# Side-chain swaps in a minibinder against a bacterial response regulator

The site on this bacterial response regulator posed a mixed chemical problem. Its helices presented nonpolar side chains, while the adjoining loops carried acidic groups, a lysine and exposed backbone. A 74-residue minibinder had to cover the greasy surface without burying polar groups unpartnered.

Target sequence: MNKILIVDDEKAIRDVLSDTLSFLGYEVTVASSGHEGFSLFLNDSFGLVFTDMHMPGMDGWSLARRIKDKSPNTPVVLITGSEKETVMKKLKGSFVDTVLFKPACLEDIQKTVQRLLHSRALTRRGTPSVSDSVSSQRYMKAEEQ

Starting binder sequence: MKSFEEMLREAIAEFAAEDEEAAEVAAEKKDELEEVVRDAGGRPPSREDQLTIAALLLDLLQERVMYRRRKRRQ

In silico complex, binder last:
Amino acid sequence: MNKILIVDDEKAIRDVLSDTLSFLGYEVTVASSGHEGFSLFLNDSFGLVFTDMHMPGMDGWSLARRIKDKSPNTPVVLITGSEKETVMKKLKGSFVDTVLFKPACLEDIQKTVQRLLHSRALTRRGTPSVSDSVSSQRYMKAEEQ
Amino acid sequence: MKSFEEMLREAIAEFAAEDEEAAEVAAEKKDELEEVVRDAGGRPPSREDQLTIAALLLDLLQERVMYRRRKRRQ
């Protein structure tokens, strides 16, 4: 199930991301709004969601929260042109897996897709292919920071 | 079916027409595209060339969106 959902209200960006990721071998579904994106998410299975942060109506933060409420293990990536400090304040208390700041180059997008689709839940300890999604209670190594 | 090259050439032309600052950004992308085309020597672009062109297109489109948003704030 290597489907990617791309939610962006800018048609040209949506089109190039869809065409490029499809060229790379991924199945891509696109949505032009957060509401459409969530509706598509509910009616299909996706391994990864990319969403623009600022969209009319349901924004990317709201979309990410709703997706995580239904499927905590589905990675959600926000792509944003907003200022880093504004975004970092909102990241506190959110479960967004990754933020990519525009302009996000294709290489970084591709690396993000590879990590999140193949490693699952980068915000938790990765597990082998036979594991379930509730596995990481042992964080005690790192020590500070 | 439009190729990544056709899409990039269209995006370059559209952005270049907006103003002088946009035309400078578009010209840089056009130079990069022409280098890829020149290195192909008239043959169809390789898979790697197509990805390079797709990356240039994505970069340009994101700059165009950010540029237009900055202009609206002014």
């Amino acid at each position: 199930m290597n489907k990617i959902l791309i939610v962006d209200d800018e048609k040209a960006i949506r089109d190039v991301l869809s065409d490029t990721l499809s060229f790379l071998g991924y199945e891509v579904t696109v949505a032009s709004s957060g509401h459409e994106g969530f509706s598509l998410f509910l009616n299909d299975s996706f391994g990864l969601v990319f969403t623009d942060m600022h969209m009319p109506g349901m924004d990317g933060w709201s979309l990410a929260r709703r997706i995580k409420d239904k499927s905590p293990n589905t990675p959600v990536v926000l792509i944003t042109g907003s200022e880093k400090e504004t975004v970092m304040k909102k990241l506190k208390g959110s479960f967004v897996d990754t933020v990519l700041f525009k302009p996000a180059c294709l290489e970084d997008i591709q690396k993000t897709v590879q990590r999140l689709l193949h490693s699952r839940a980068l915000t938790r300890r990765g597990t082998p292919s036979v594991s379930d999604s509730v596995s990481s209670q042992r964080y005690m190594k790192a020590e500070e920071q | 079916m439009k190729s990544f090259e056709e899409m990039l050439r269209e995006a370059i032309a559209e952005f270049a027409a907006e103003d002088e600052e946009a035309a400078e950004v578009a010209a840089e992308k056009k130079d990069e595209l022409e280098e890829v085309v020149r290195d192909a020597g008239g043959r169809p672009p390789s898979r790697e060339d197509q990805l390079t062109i797709a990356a240039l297109l994505l970069d340009l489109l994101q700059e165009r969106v950010m540029y237009r948003r900055r202009k609206r704030r002014q």

All structures and binding effects described here were computed, not measured. Each variant was built on and compared with the reference, meaning the best design up to that point. Residues belong to the binder unless marked as the target's.

At the start, binder helix 3 ran from target F23 and L24, past target V16 and L106, to the charged loops. F4 joined in from helix 1.

## L to Y at position 61 and R to Y at position 69

The predicted verdict on this variant was destabilizing for binding. L61 had rested on target A12, I13 and V16, and the tyrosine gave up I13, although L58 gained target V16. Y69 lost the arginine's salt bridge to target D52 and found no lasting partner. Either swap could have been responsible.

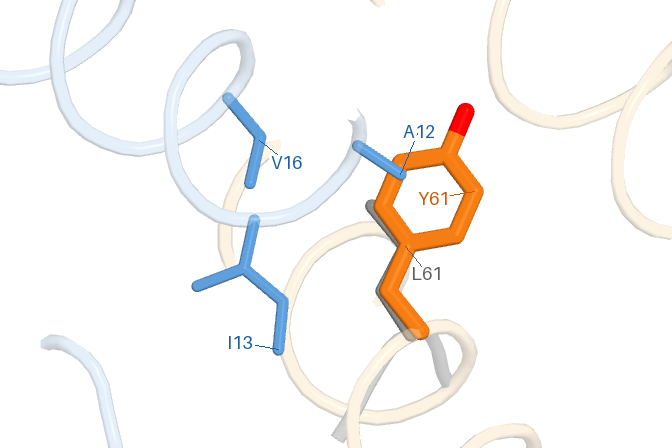
L to Y at position 61 is shown with the old side chain gray, the new one orange, and target A12, I13 and V16 blue. Throughout, dashed lines are the polar contacts of just the one model drawn; the discussion ignores those that don't recur across predictions.

## L to T at position 61

The computed binding call for this swap was a gain. Threonine kept the contacts with target A12, I13 and V16, while L58 reached target V16, and Q62 and V65 reached target I13. A shorter side chain probably let its neighbours settle closer. This variant became the reference.

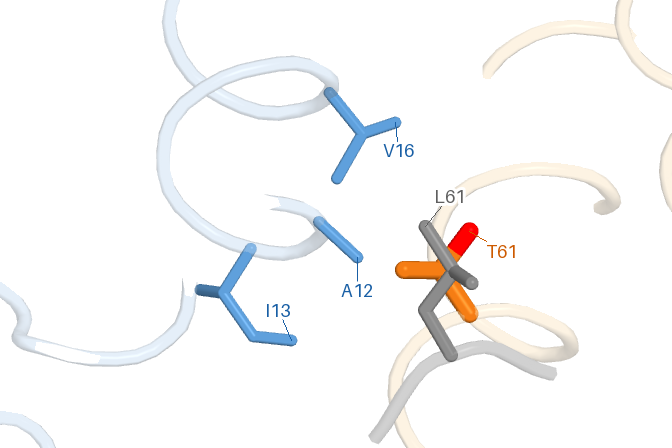
L to T at position 61 is shown with target A12, I13 and V16.

## L to I at position 58

With this swap in place, the target was predicted to be engaged about as well as by the reference. Isoleucine retained target V16, L17 and L106 and added T20, suggesting that this nonpolar patch accepted either isomer. L58 was kept.

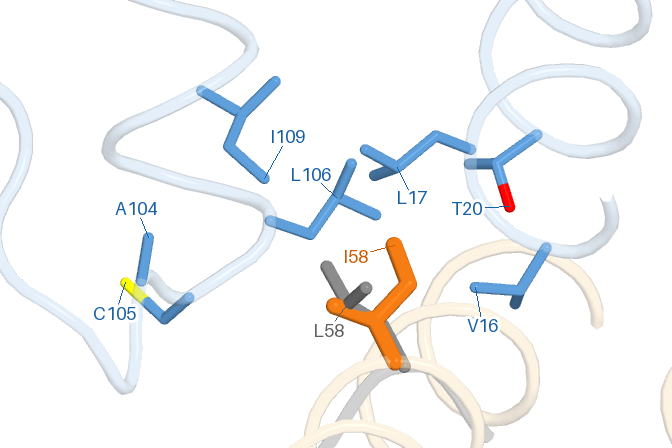
L to I at position 58 is shown among target residues including V16, L17, T20 and L106.

## I to L at position 12 and R to K at position 43

When introduced together, these swaps had essentially no effect on predicted binding. Position 12 in helix 1 and position 43 in a loop made no persistent target contact before or after. Neither conservative swap was retained.

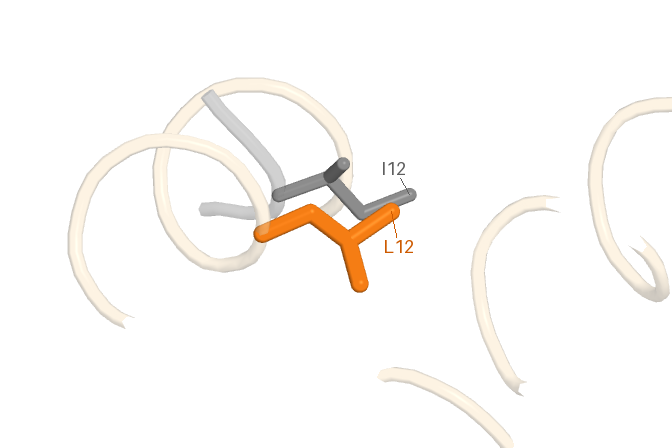
I to L at position 12 is shown, with no target residue near enough to draw.

## E to L at position 32 and D to E at position 59

For this variant, the computed verdict was stabilizing for binding. Position 32, in helix 2, remained out of contact. In helix 3, the longer E59 grazed target P103 where D59 had lacked a partner, and E63 also settled against that proline. These modest changes did not reveal which swap mattered. Both entered the reference.

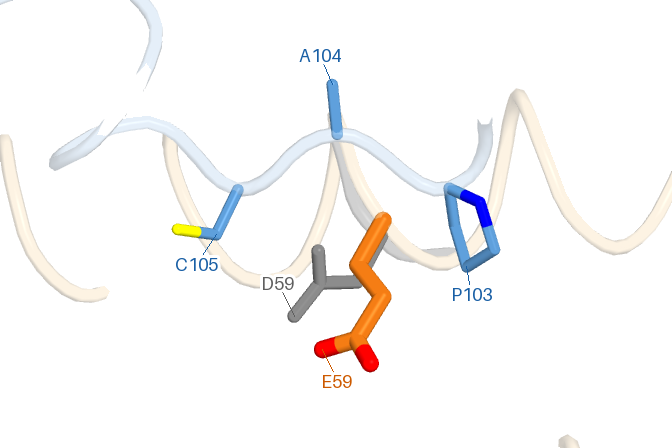
D to E at position 59 is shown with target P103, A104 and C105.

## T to L at position 61

The predicted binding call for this reversion was a loss. Leucine held target A12 and V16, but both it and V65 lost target I13. This supported the idea that bulk here propped the helix away from the surface. T61 stayed.

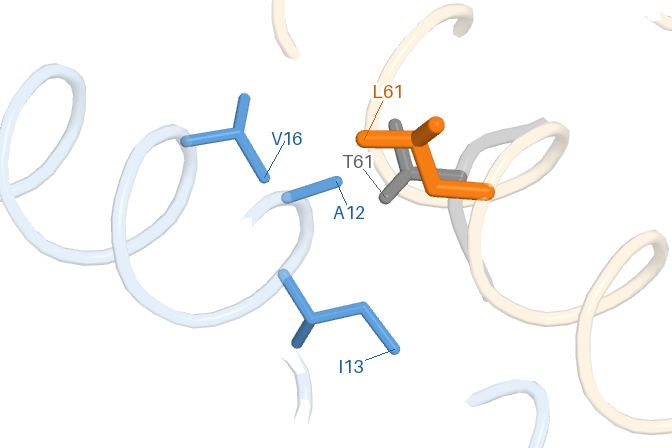
T to L at position 61 is shown with target A12, I13 and V16.

## L to W at position 51 and V to R at position 65

With these swaps in place, modelled engagement was far worse than for the reference. W51 kept target F23 and L24 and added L106, E107 and Q110. R65 kept the valine's contacts with target E10 and I13 and formed salt bridges to target D8, D9, E10 and D52. However, it lay near the positive target K102, while R69 lost target E10 and M66 lost target P103. Crowding and desolvating charges may have outweighed the new contacts, but the tryptophan could not be excluded as a cause. Both swaps were dropped.

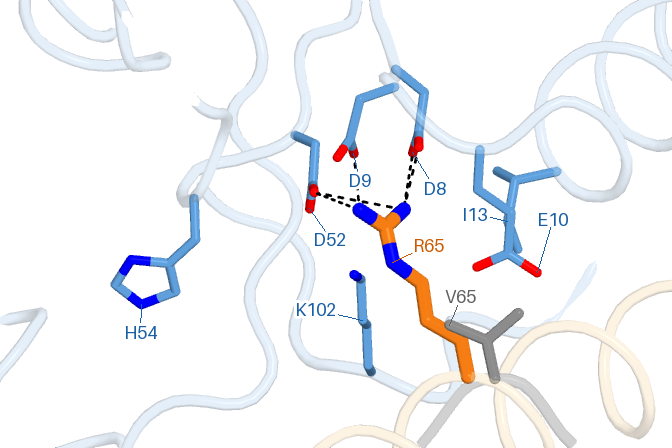
V to R at position 65 is shown with target D8, D9, E10, I13, D52, H54 and K102.

## R to G at position 47 and V to Y at position 65

When introduced into the binder, this pair impaired predicted binding. R47 had lain against target F23 and hydrogen-bonded to its backbone, whereas glycine, also a poor helix former, only brushed it. Y65 retained target E10 and I13, but R69 lost its bridge to target E10 and drew away from target K102. The reference stood.

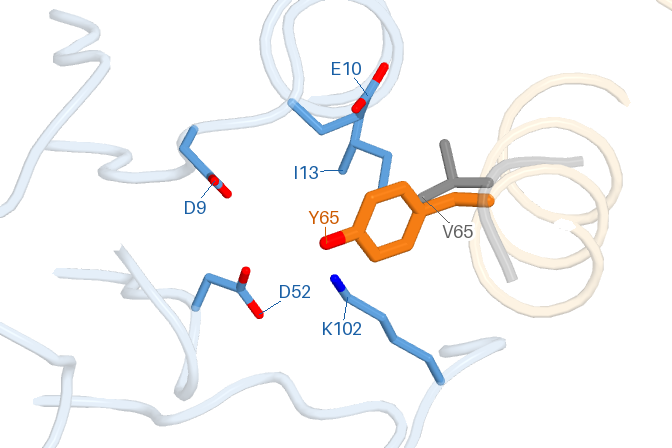
V to Y at position 65 is shown with target D9, E10, I13, D52 and K102.

## R to V at position 47 and V to Y at position 65

This variant was computed to be destabilizing for binding. V47 maintained contact with target F23 but could not supply the hydrogen bond. Y65 again met target E10 and I13, while R69 lost its bridges to target D9 and E10. As in the preceding variant, the missing arginine and the added tyrosine could not be disentangled. Neither swap was kept.

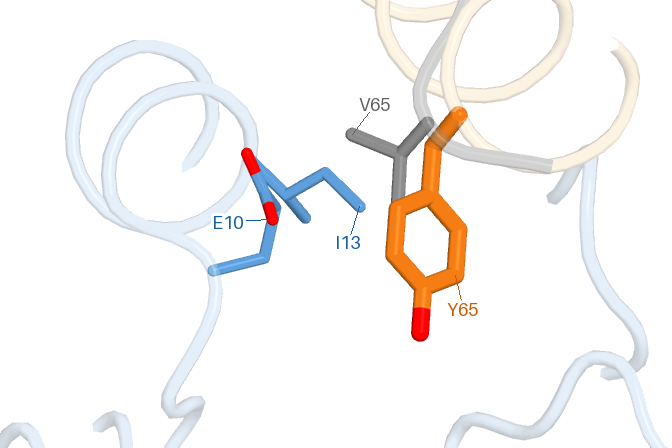
V to Y at position 65 is shown with target E10 and I13.

## E to I at position 63

The modelled binding call for this swap was no appreciable change. Both side chains leaned on target P103, so that contact apparently did not depend on charge. E63 remained.

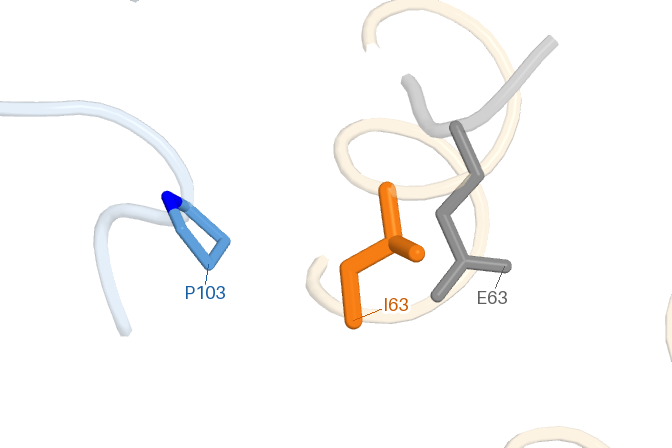
E to I at position 63 is shown with target P103.

## F to Y at position 4 and V to N at position 65

With this pair in place, the target was expected to be engaged far less well than by the reference. F4 had covered target D19, T20 and F23, but tyrosine kept only D19. N65 traded packing against target E10 and I13 for a hydrogen bond to E10, and R69 lost its bridge to that glutamate. Both swaps added polarity where nonpolar packing had been, a plausible cost, and both were discarded.

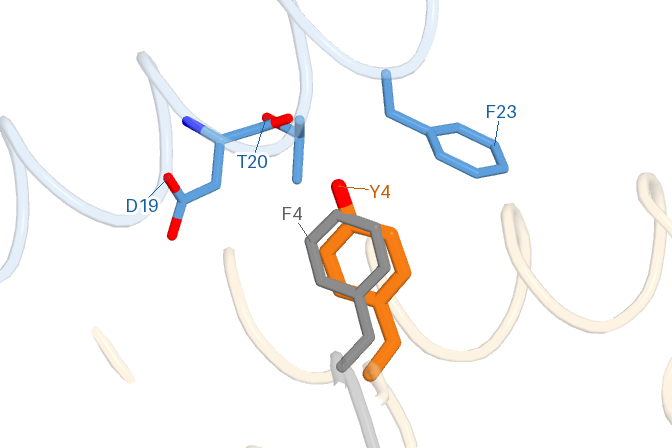
F to Y at position 4 is shown with target D19, T20 and F23.

## Q to L at position 62

Introduced alone, this swap severely impaired predicted binding. Q62 had lain against target P103 and hydrogen-bonded to the backbone of target A104. Leucine lost both interactions and touched target I13 and K102 instead. The amide probably anchored the helix to this loop in a way that a hydrocarbon could not. Q62 was retained.

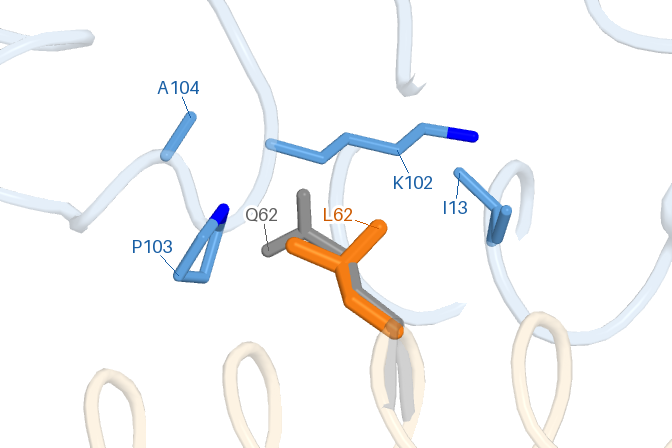
Q to L at position 62 is shown with target I13, K102, P103 and A104.

## L to F at position 51 and A to S at position 55

The predicted verdict here was stabilizing for binding. F51 kept target F23 and L24 and extended to L106, E107 and Q110. S55 preserved the alanine's contact with target L106 and added a hydrogen bond to its backbone. E59 gained target C105, while T61 lost target I13 and M66 lost target P103. The broader ring, the hydrogen bond or both may have helped. This variant became the reference.

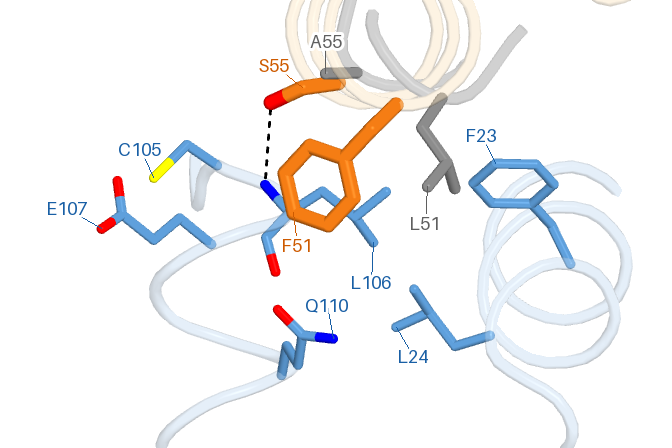
L to F at position 51 and A to S at position 55 are shown with target F23, L24, C105, L106, E107 and Q110.

## M to E at position 66

The computed call for this swap was essentially unchanged binding. Glutamate lay against target K102, as methionine had, and added a salt bridge to it, while R69 gained one to target D52. These ion pairs may only have repaid the cost of shedding water. M66 stayed.

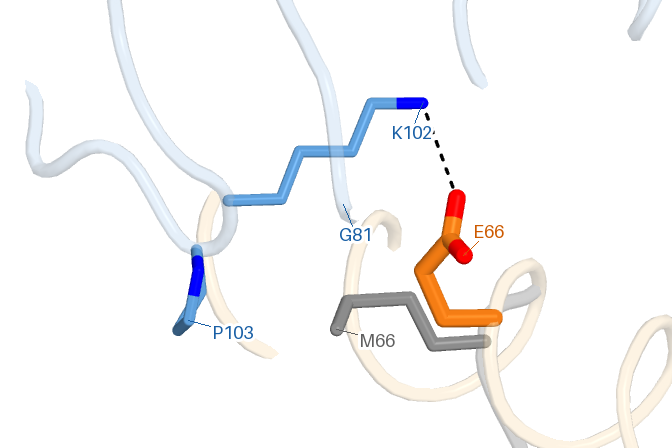
M to E at position 66 is shown with target G81, K102 and P103.

## F to L at position 4 and R to Q at position 47

With these swaps in place, predicted engagement fell below that of the reference. L4 kept target F23 but lost D19 and T20. Q47 also touched target F23, without the backbone hydrogen bond. New contacts from A54 to target F23 and from M66 to target P103 apparently did not compensate, and the variant was set aside.

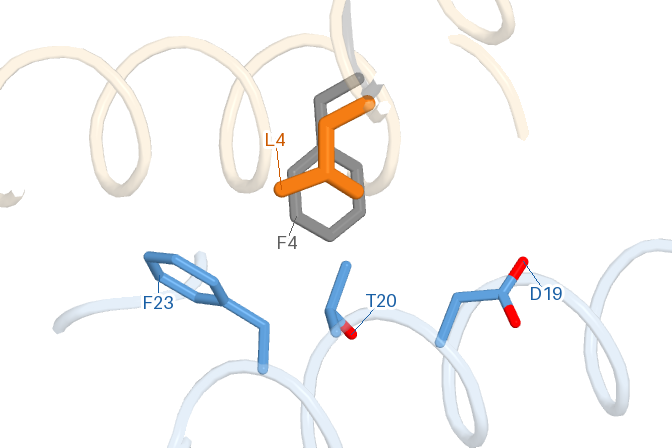
F to L at position 4 is shown with target D19, T20 and F23.

## F to T at position 4 and L to Y at position 57

When introduced together, these swaps weakened modelled binding. T4 lost the phenylalanine's hold on the target, while Y57 met target V16 as leucine had. F51 lost target L24 and L58 exchanged target L17 for C105, while M66 gained target P103 and R69 gained target D52. The pattern suggested that the binder had shifted toward the loops. The reference was unchanged.

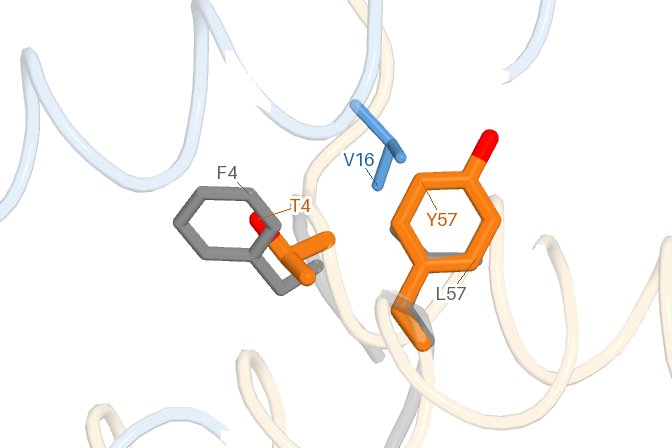
F to T at position 4 and L to Y at position 57 are shown with target V16, the old binder overlaid on the new pose.

## T to V at position 61

This variant was predicted to be about neutral for binding. Valine kept target A12 and V16 and added I13, and R69 gained a bridge to target D52. Since valine resembles threonine in shape, small size and branching probably mattered more than the hydroxyl. T61 was kept.

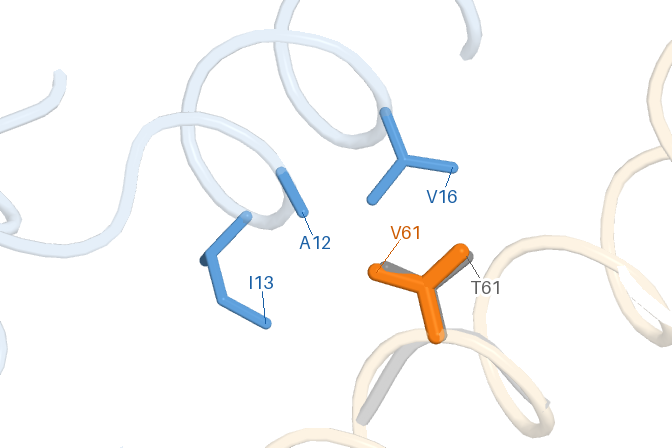
T to V at position 61 is shown with target A12, I13 and V16.

## R to Y at position 69

The predicted binding call for this swap was no real change. Salt bridges to target D9 and E10 gave way to packing and a hydrogen bond with E10, and M66 gained target P103. Relief of repulsion from target K102 may have offset the lost bridges. Although the background differed, this pointed to Y61 as the likelier liability in the first variant. R69 remained.

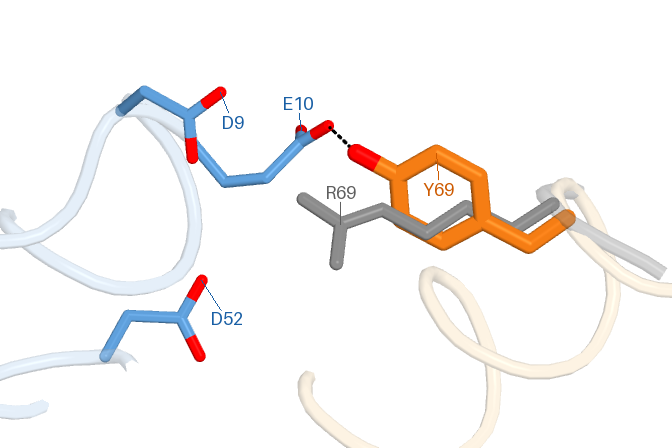
R to Y at position 69 is shown with target D9, E10 and D52.

## The resulting design

The best design combined L to T at position 61, E to L at position 32, D to E at position 59, L to F at position 51 and A to S at position 55. It was predicted to bind far better than the start, and its interface was modelled with confidence.

Final binder sequence: MKSFEEMLREAIAEFAAEDEEAAEVAAEKKDLLEEVVRDAGGRPPSREDQFTIASLLLELTQERVMYRRRKRRQ

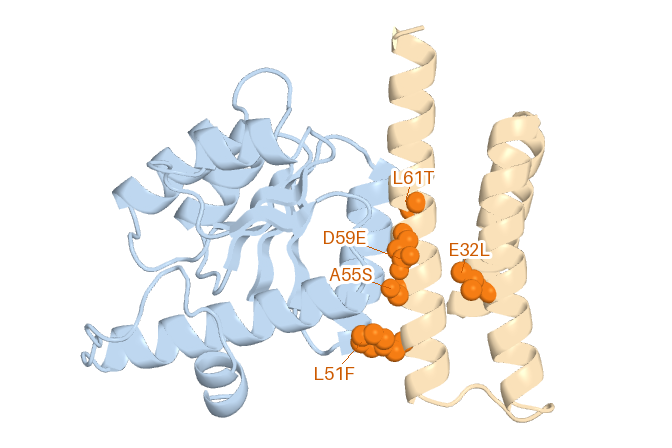
The final complex is shown with the target pale blue, the binder pale orange and the side chains that differ from the start as orange spheres.

## What the predictions favored

Against the target's helices, the predictions favored nonpolar side chains sized to fit. F4 covered target D19, T20 and F23, L57 met target V16, and either leucine or isoleucine at position 58 spanned target V16, L17 and L106. Position 61 did best with small, branched threonine or valine.

The favored designs also hydrogen-bonded to the target's backbone. The evidence was clearest for Q62 with target A104. R47, bonded to target F23, was replaced only in paired swaps, and S55, bonded to target L106, was favored jointly with the aromatic F51. Near the charged loops, compact V65 was preferred, whereas positions 63, 66 and 69 each tolerated a change in charge.

The predictions argued most directly against leucine at position 61 or 62. Every variant replacing F4, R47 or V65 also fared worse, though always with a second swap present. Additional salt bridges or contacts were not in themselves a sign of better predicted binding.